Target, a C-type lectin domain-containing protein from Pomacea canaliculata: MKTQGVLVLLLVVTGLSEQQCPRSWTQRDESCYVVLDRVVTWLSAREFCEAVGGHLVEVESADENNFLLNMLKTHGVTGAWIGLEDIIEEGRFVWTTSQKEASFTNWSTGEPDDLQGQDCVWMTNTSPFTPGAWDDADCASYQVHAVCEQGLLEAY

Starting nanobody, numbered sequentially along the chain: QVQLVESGGGLVQAGASLRLSCAASGSISSKFVNVMGWYRQAPGKQRELVAAITIGKGRTNYADSVKGRFTISRDRAKNMVYLQMNSLKPEDTAVYYCNFEELLGRIVLSSWGQGTQVTVSS

Computed backbone of the complex, before any changes:
Amino acid sequence: MKTQGVLVLLLVVTGLSEQQCPRSWTQRDESCYVVLDRVVTWLSAREFCEAVGGHLVEVESADENNFLLNMLKTHGVTGAWIGLEDIIEEGRFVWTTSQKEASFTNWSTGEPDDLQGQDCVWMTNTSPFTPGAWDDADCASYQVHAVCEQGLLEAY
Amino acid sequence: QVQLVESGGGLVQAGASLRLSCAASGSISSKFVNVMGWYRQAPGKQRELVAAITIGKGRTNYADSVKGRFTISRDRAKNMVYLQMNSLKPEDTAVYYCNFEELLGRIVLSSWGQGTQVTVSS
């Protein structure tokens, strides 16, 4: 009976690596998130998230939206940019990194009556908005905090 | 500082309509999200939200008790907000306050009007 090599191989494989978030980032499932500590334009937020190895957060579910809202509350911010925009085609909102149209949305009530210009999306965390609802604003001029997202990294 | 001037209150019978107006003036930045709205306070009760609107994009939020009866709107060029109050009920009787808020990251700068009385008789 030859069973020794299989057991040793399984133990080695299960102990090879751990994946984790960078220091000061918060983990949810297989993603890492950080709230930027200052207010910025959406365009500046996107560049910063990319410079630190991530991207502006892409929100794919109600559960992810609720997790992000709790991050905003913990950081005491009134809202934050997310990675949704209509820059290429006005009125057609896409996730800027994946280039997918949003299937999950959480818009604030009331339709925008101004569709001119580049619009970018922020998650709200202040009265009188419903907490976690989304609003759009000019990508180049409005300033709020932001949330970056990235995948897990290899631990050393 | 933002200054707020309300108008349009009064005494009306149940089922009537009123329109409130609020003008904002002073230092208003275009770099931050600005919210205007109406709160009300009846004697012995806490001040409560009635309706709010974002100045830039016109996003709205209404109290459940006024949905379908009240409409908030704004004129961005004049920094005005309006509250159209239809199908008024005695329970709508309160002092109505205009509110202006500017969202500065971690800080909300809030300004209030003097209030205008709305009285709905049965």

The site combines an acidic stretch (Glu111, Asp113, Asp119, Asp135, Asp136), a largely nonpolar patch (Trp122, Thr126, Pro128, Phe129), and an edge formed by Asp37, Val39 and His75 through Thr78. Every structure and binding outcome here is computed, not measured. Each round applies one or more swaps to the incumbent, the best design so far.

In the presence of V35I, predicted binding appears enhanced. This CDR1 position rests against target Pro128 and Phe129 before and after, so the extra methylene presumably fills the same hydrophobic contact more fully. The swap is kept.

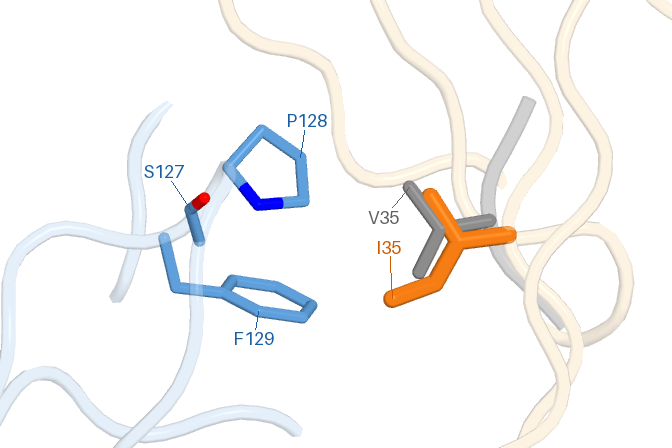
V35I beside target Pro128 and Phe129, with the old side chain gray, the new one orange and target residues blue. Only one of the repeated predictions is pictured each time, with dashes for its possible hydrogen bonds; a bond that most other predictions lack is treated as absent in the text.

If T54P+T60W+R106L is introduced, the predicted verdict is impairment. In CDR3, Leu106 still touches target Val77 but gives up arginine's salt bridge to Asp37 and hydrogen bond to the His75 backbone. In CDR2, Pro54 adds contact with target Asp135, Trp60 loses a backbone pairing with target Thr109, and the binder's Arg59 loses its Asp135 salt bridge. The lost polar contacts plausibly outweigh the gains, and the incumbent stays.

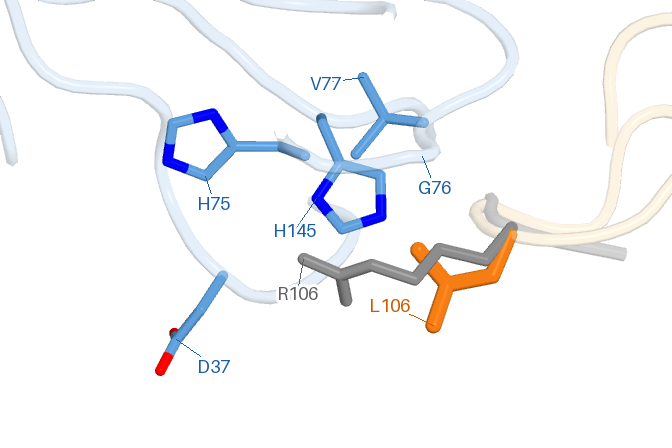
R106L with target Asp37, His75 and Val77.

Per the model, G56D+E101Q probably boosts affinity. Where glycine made only glancing contact, Asp56 in CDR2 hydrogen-bonds to the backbone of target Asp138 and leans on Tyr142, despite the like charge of Asp114 nearby. Gln101 in CDR3 only skims the target's Thr126–Pro128 loop, though shedding a negative charge may suit this acidic surface. Either swap could be responsible, and both carry forward.

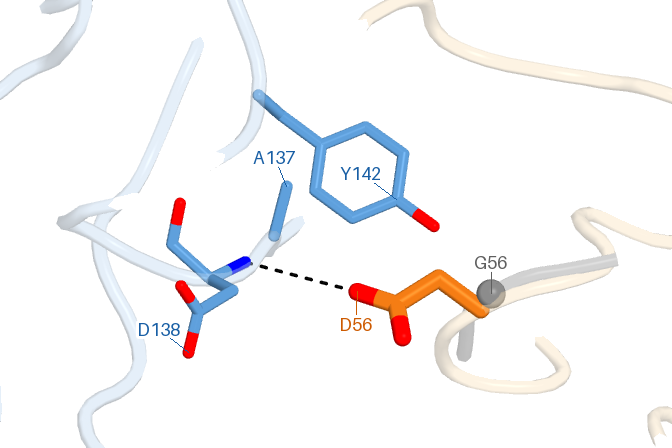
G56D with target Asp138 and Tyr142.

The V33Y+L103F+L104F mutant is expected to bind more avidly than the incumbent. Tyr33 in CDR1 keeps valine's contact with target Trp122, extends to Thr126 and hydrogen-bonds to Asp135. In CDR3, Phe103 trades target Trp122 for Thr78 while holding Thr126, and Phe104 reaches Val39, where leucine had no lasting partner. The binder's Gln101 also gains a hydrogen bond to the target's Ser127 backbone. Larger rings seem to cover the surface better, though none can be credited alone. All three are adopted.

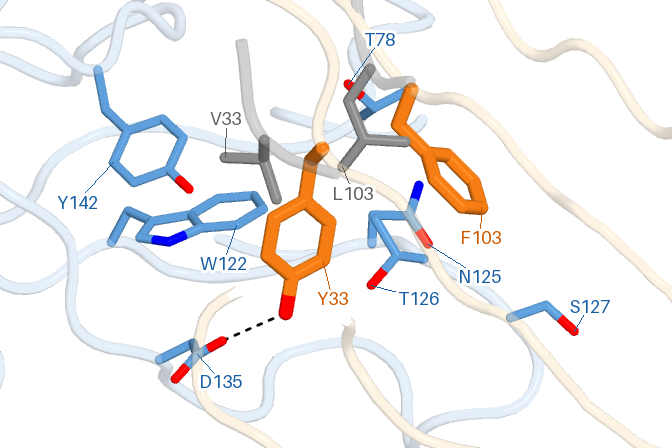
V33Y+L103F with target Thr78, Trp122, Thr126 and Asp135.

In the presence of K57E, predicted binding appears sharply diminished, and the model cannot place the nanobody reliably. Lys57 in CDR2 forms a salt bridge with target Asp119, lies against Asp136 and pairs its backbone with Asp113. Glutamate would likely be repelled by these carboxylates, so lysine stays.

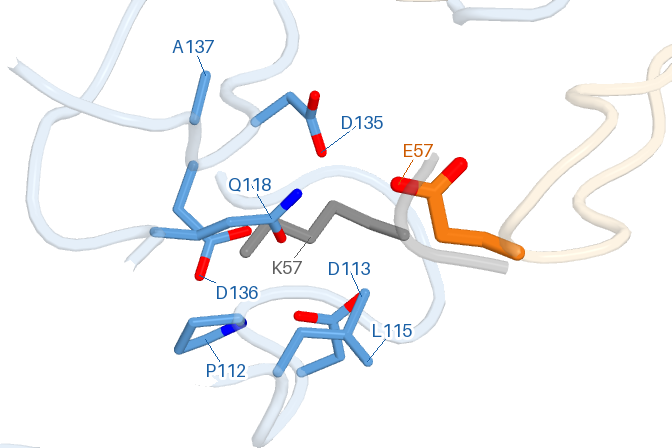
K57E with target Asp113, Asp135 and Asp136.

If A52E+Q101R is introduced, the computed verdict is severe impairment. Ala52 in CDR2 sits against target Pro128 and Phe129, whereas Glu52 only grazes that loop. Arg101 loses glutamine's hydrogen bond to target Ser127. The nanobody shifts, pulling its Ile35 off the patch and its Tyr33 away from Asp135. Long, charged side chains probably fit this snug area poorly, and neither is kept.

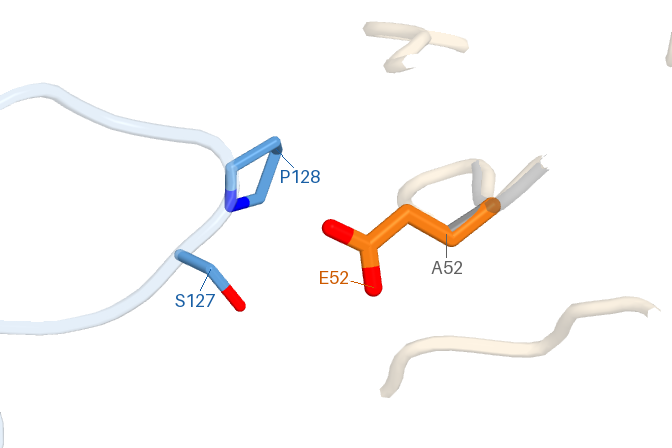
A52E with target Ser127 and Pro128, the old binder overlaid on the new pose.

Per the model, I53T+F104R probably lowers affinity. Ile53 in CDR2 only brushes target Phe129, and threonine makes no lasting contact. Arg104 abandons target Val39 without finding a charged partner, while the binder's Gln101 loses its bond to Ser127. Giving up nonpolar contact for nothing is a plausible cause, and the incumbent holds.

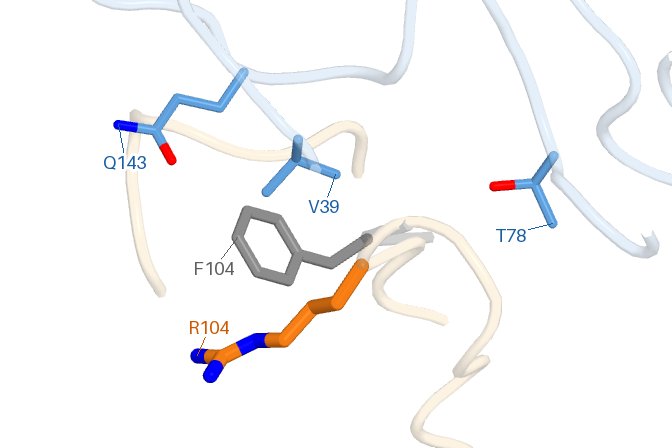
F104R with target Val39, Thr78 and Gln143.

The R59H mutant is predicted to bind far less avidly than the incumbent. Arg59 in CDR2 forms salt bridges with target Asp135 and Asp136 and hydrogen-bonds to the Ser108 and Gly110 backbones. Histidine instead hydrogen-bonds to target Glu111 and Asp135, in a shifted pose that strips the binder's Tyr33 of its former partners. Shorter and mostly neutral, it apparently cannot replace arginine's reach and charge, so Arg59 remains.

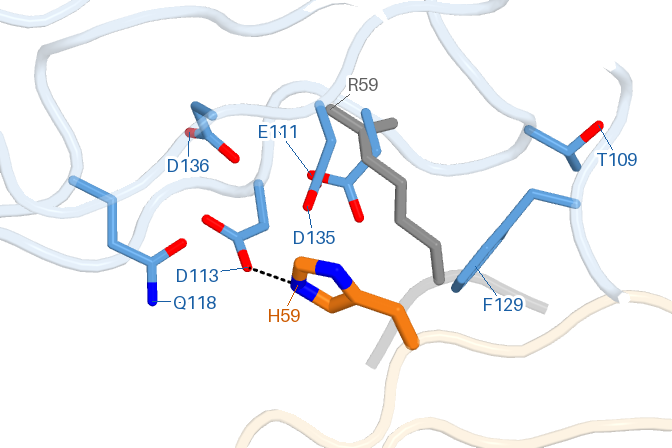
R59H with target Glu111, Asp135 and Asp136.

In the presence of Y33F+D56I, modelled binding appears diminished. Phe33 retains target Trp122 and Thr126 but lacks the hydroxyl that bonded to Asp135. Asp56 has no lasting contact in the incumbent, and isoleucine merely brushes target Leu115, yet neighbouring Lys57 moves from target Asp119 to Glu111. Either the missing hydroxyl or the displaced lysine could explain the drop, and the pair is discarded.

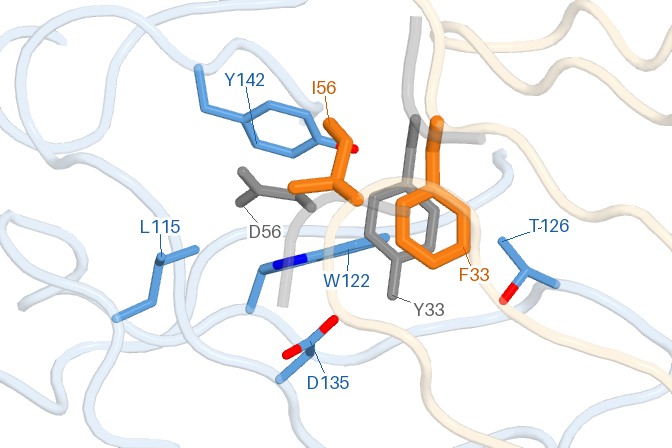
Y33F+D56I with target Leu115, Trp122, Thr126 and Asp135.

If G105Y is introduced, the predicted verdict is heavy impairment. Tyr105 in CDR3 preserves glycine's backbone hydrogen bonds with target Thr78 and takes over Val39 from the binder's Phe104. That exchange hardly explains so large a loss; the loop may need glycine's small size or flexibility. Glycine stays.

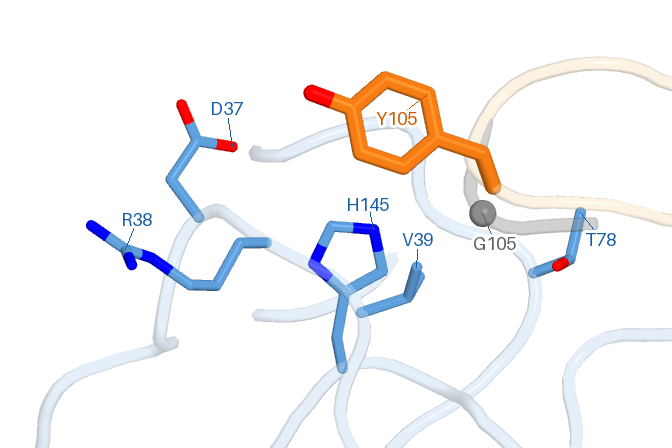
G105Y with target Asp37, Val39 and Thr78.

Per the model, I35V+D56E probably weakens affinity. Val35 keeps target Phe129 but loses Thr126, consistent with the earlier preference for isoleucine. Glu56, like aspartate, has no lasting contact, but the binder's Lys57 again leaves target Asp119, now for Glu111 and Asp113. Position 56 may therefore help position its neighbour. The incumbent is unchanged.

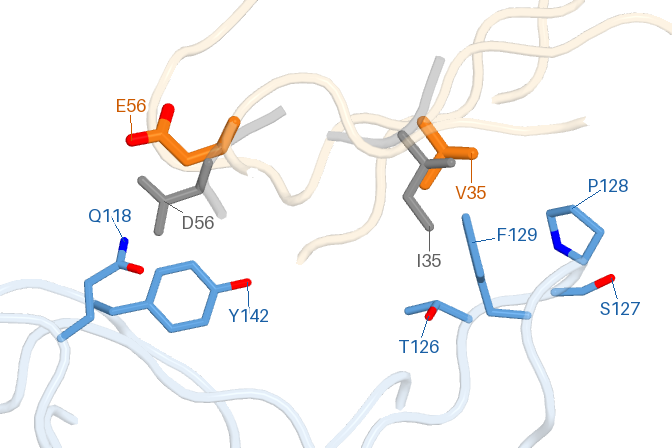
I35V+D56E with target Thr126, Pro128 and Phe129.

The K57E+T60Y+R106H mutant should, by prediction, bind far less avidly than the incumbent. No dependable complex emerges, so the new contacts cannot be read. The swaps replace the binder residues that engage target Asp119, Thr109 and Asp37, respectively. Since K57E alone has a similar effect, this says little about the other two. None is kept.

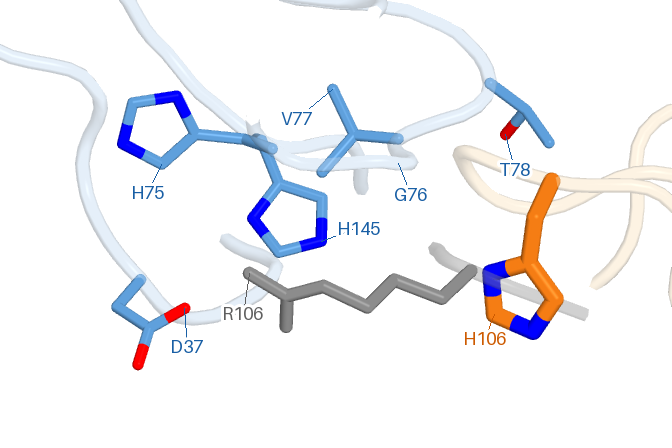
R106H with target Asp37, His75 and Val77, the variant overlaid on the earlier design's pose.

In the presence of G58N, computed binding appears greatly diminished. Gly58 in CDR2 only skirts target Glu111 and Asp113, and asparagine gains no lasting contact. Next door, Lys57 exchanges target Asp113, Asp119 and Asp136 for Glu111 and Asp135. Glycine probably permits the turn that seats this lysine, and it is retained.

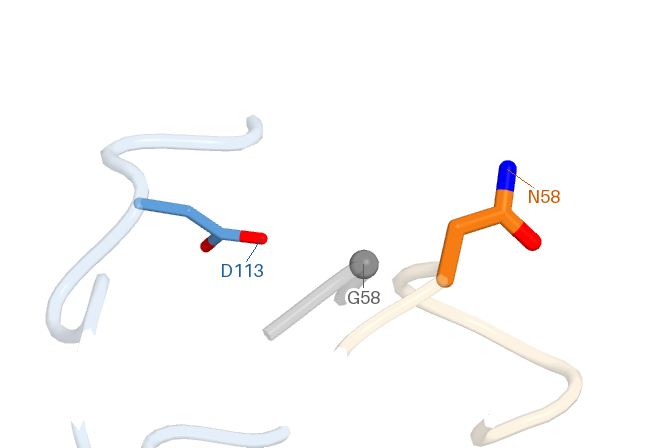
G58N with target Asp113.

If K57I+T60V+F104T is introduced, the modelled verdict is severe impairment, with no trustworthy placement of the nanobody. Ile57 cannot form the salt bridge to target Asp119, Val60 alters a residue whose backbone binds Thr109 and Gly110, and Thr104 removes the ring that met Val39. Losing the lysine's charge is a likely contributor, though it is not isolated here. The incumbent stands.

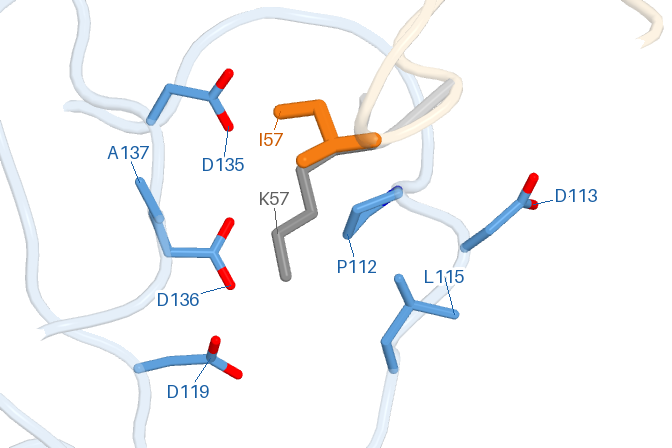
K57I with target Asp113, Asp119 and Asp136, the variant overlaid on the earlier design's pose.

Per the model, I53V+T54F+F104Y probably lowers affinity substantially. Val53 loses a marginal contact with target Phe129, while Phe54 touches that ring as threonine did. Tyr104 keeps target Val39 and adds a hydrogen bond to Gln143. However, the binder's Tyr33 loses Trp122, Thr126 and Asp135, perhaps crowded out by the bulk at 54. These swaps are dropped.

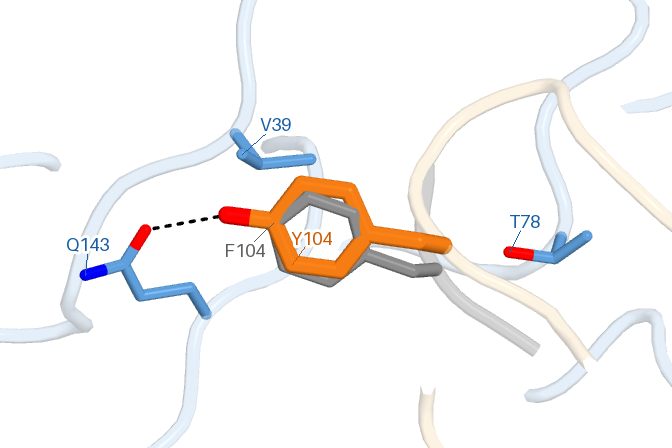
F104Y with target Val39 and Gln143.

The best design overall carries V33Y+V35I+G56D+E101Q+L103F+L104F. It is predicted to bind far better than the starting nanobody, through a confidently modelled interface: QVQLVESGGGLVQAGASLRLSCAASGSISSKFYNIMGWYRQAPGKQRELVAAITIDKGRTNYADSVKGRFTISRDRAKNMVYLQMNSLKPEDTAVYYCNFQEFFGRIVLSSWGQGTQVTVSS

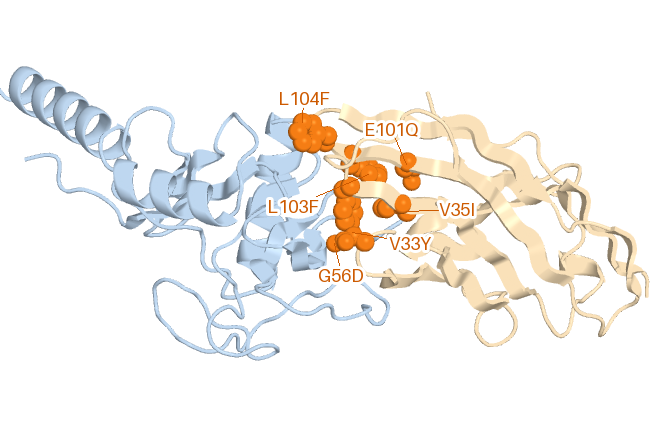
The final complex, with the target pale blue, the binder pale orange and side chains that differ from the start as orange spheres.

The predictions favor, above all, long cationic side chains facing the target's acidic stretch: binder Lys57 at Asp119, and Arg59 at Asp135 and Asp136. Gly58 and perhaps Asp56 support that loop, while Thr60 pairs with the target backbone. Over the nonpolar patch, they favor isoleucine at binder position 35, a small Ala52, and a tyrosine at 33 that also reaches target Asp135. In CDR3, the favored arrangement is neutral Gln101, aromatic rings at 103 and 104, glycine at 105, and Arg106 bridging to target Asp37, although only the glycine is tested alone.

The swaps to avoid, on these predictions, are those that remove or reverse the charge at binder positions 57 and 59, enlarge Gly58 or Gly105, or put charged side chains against the target's nonpolar residues. A new local contact seems to be worth little if it comes with Lys57 or Tyr33 displaced.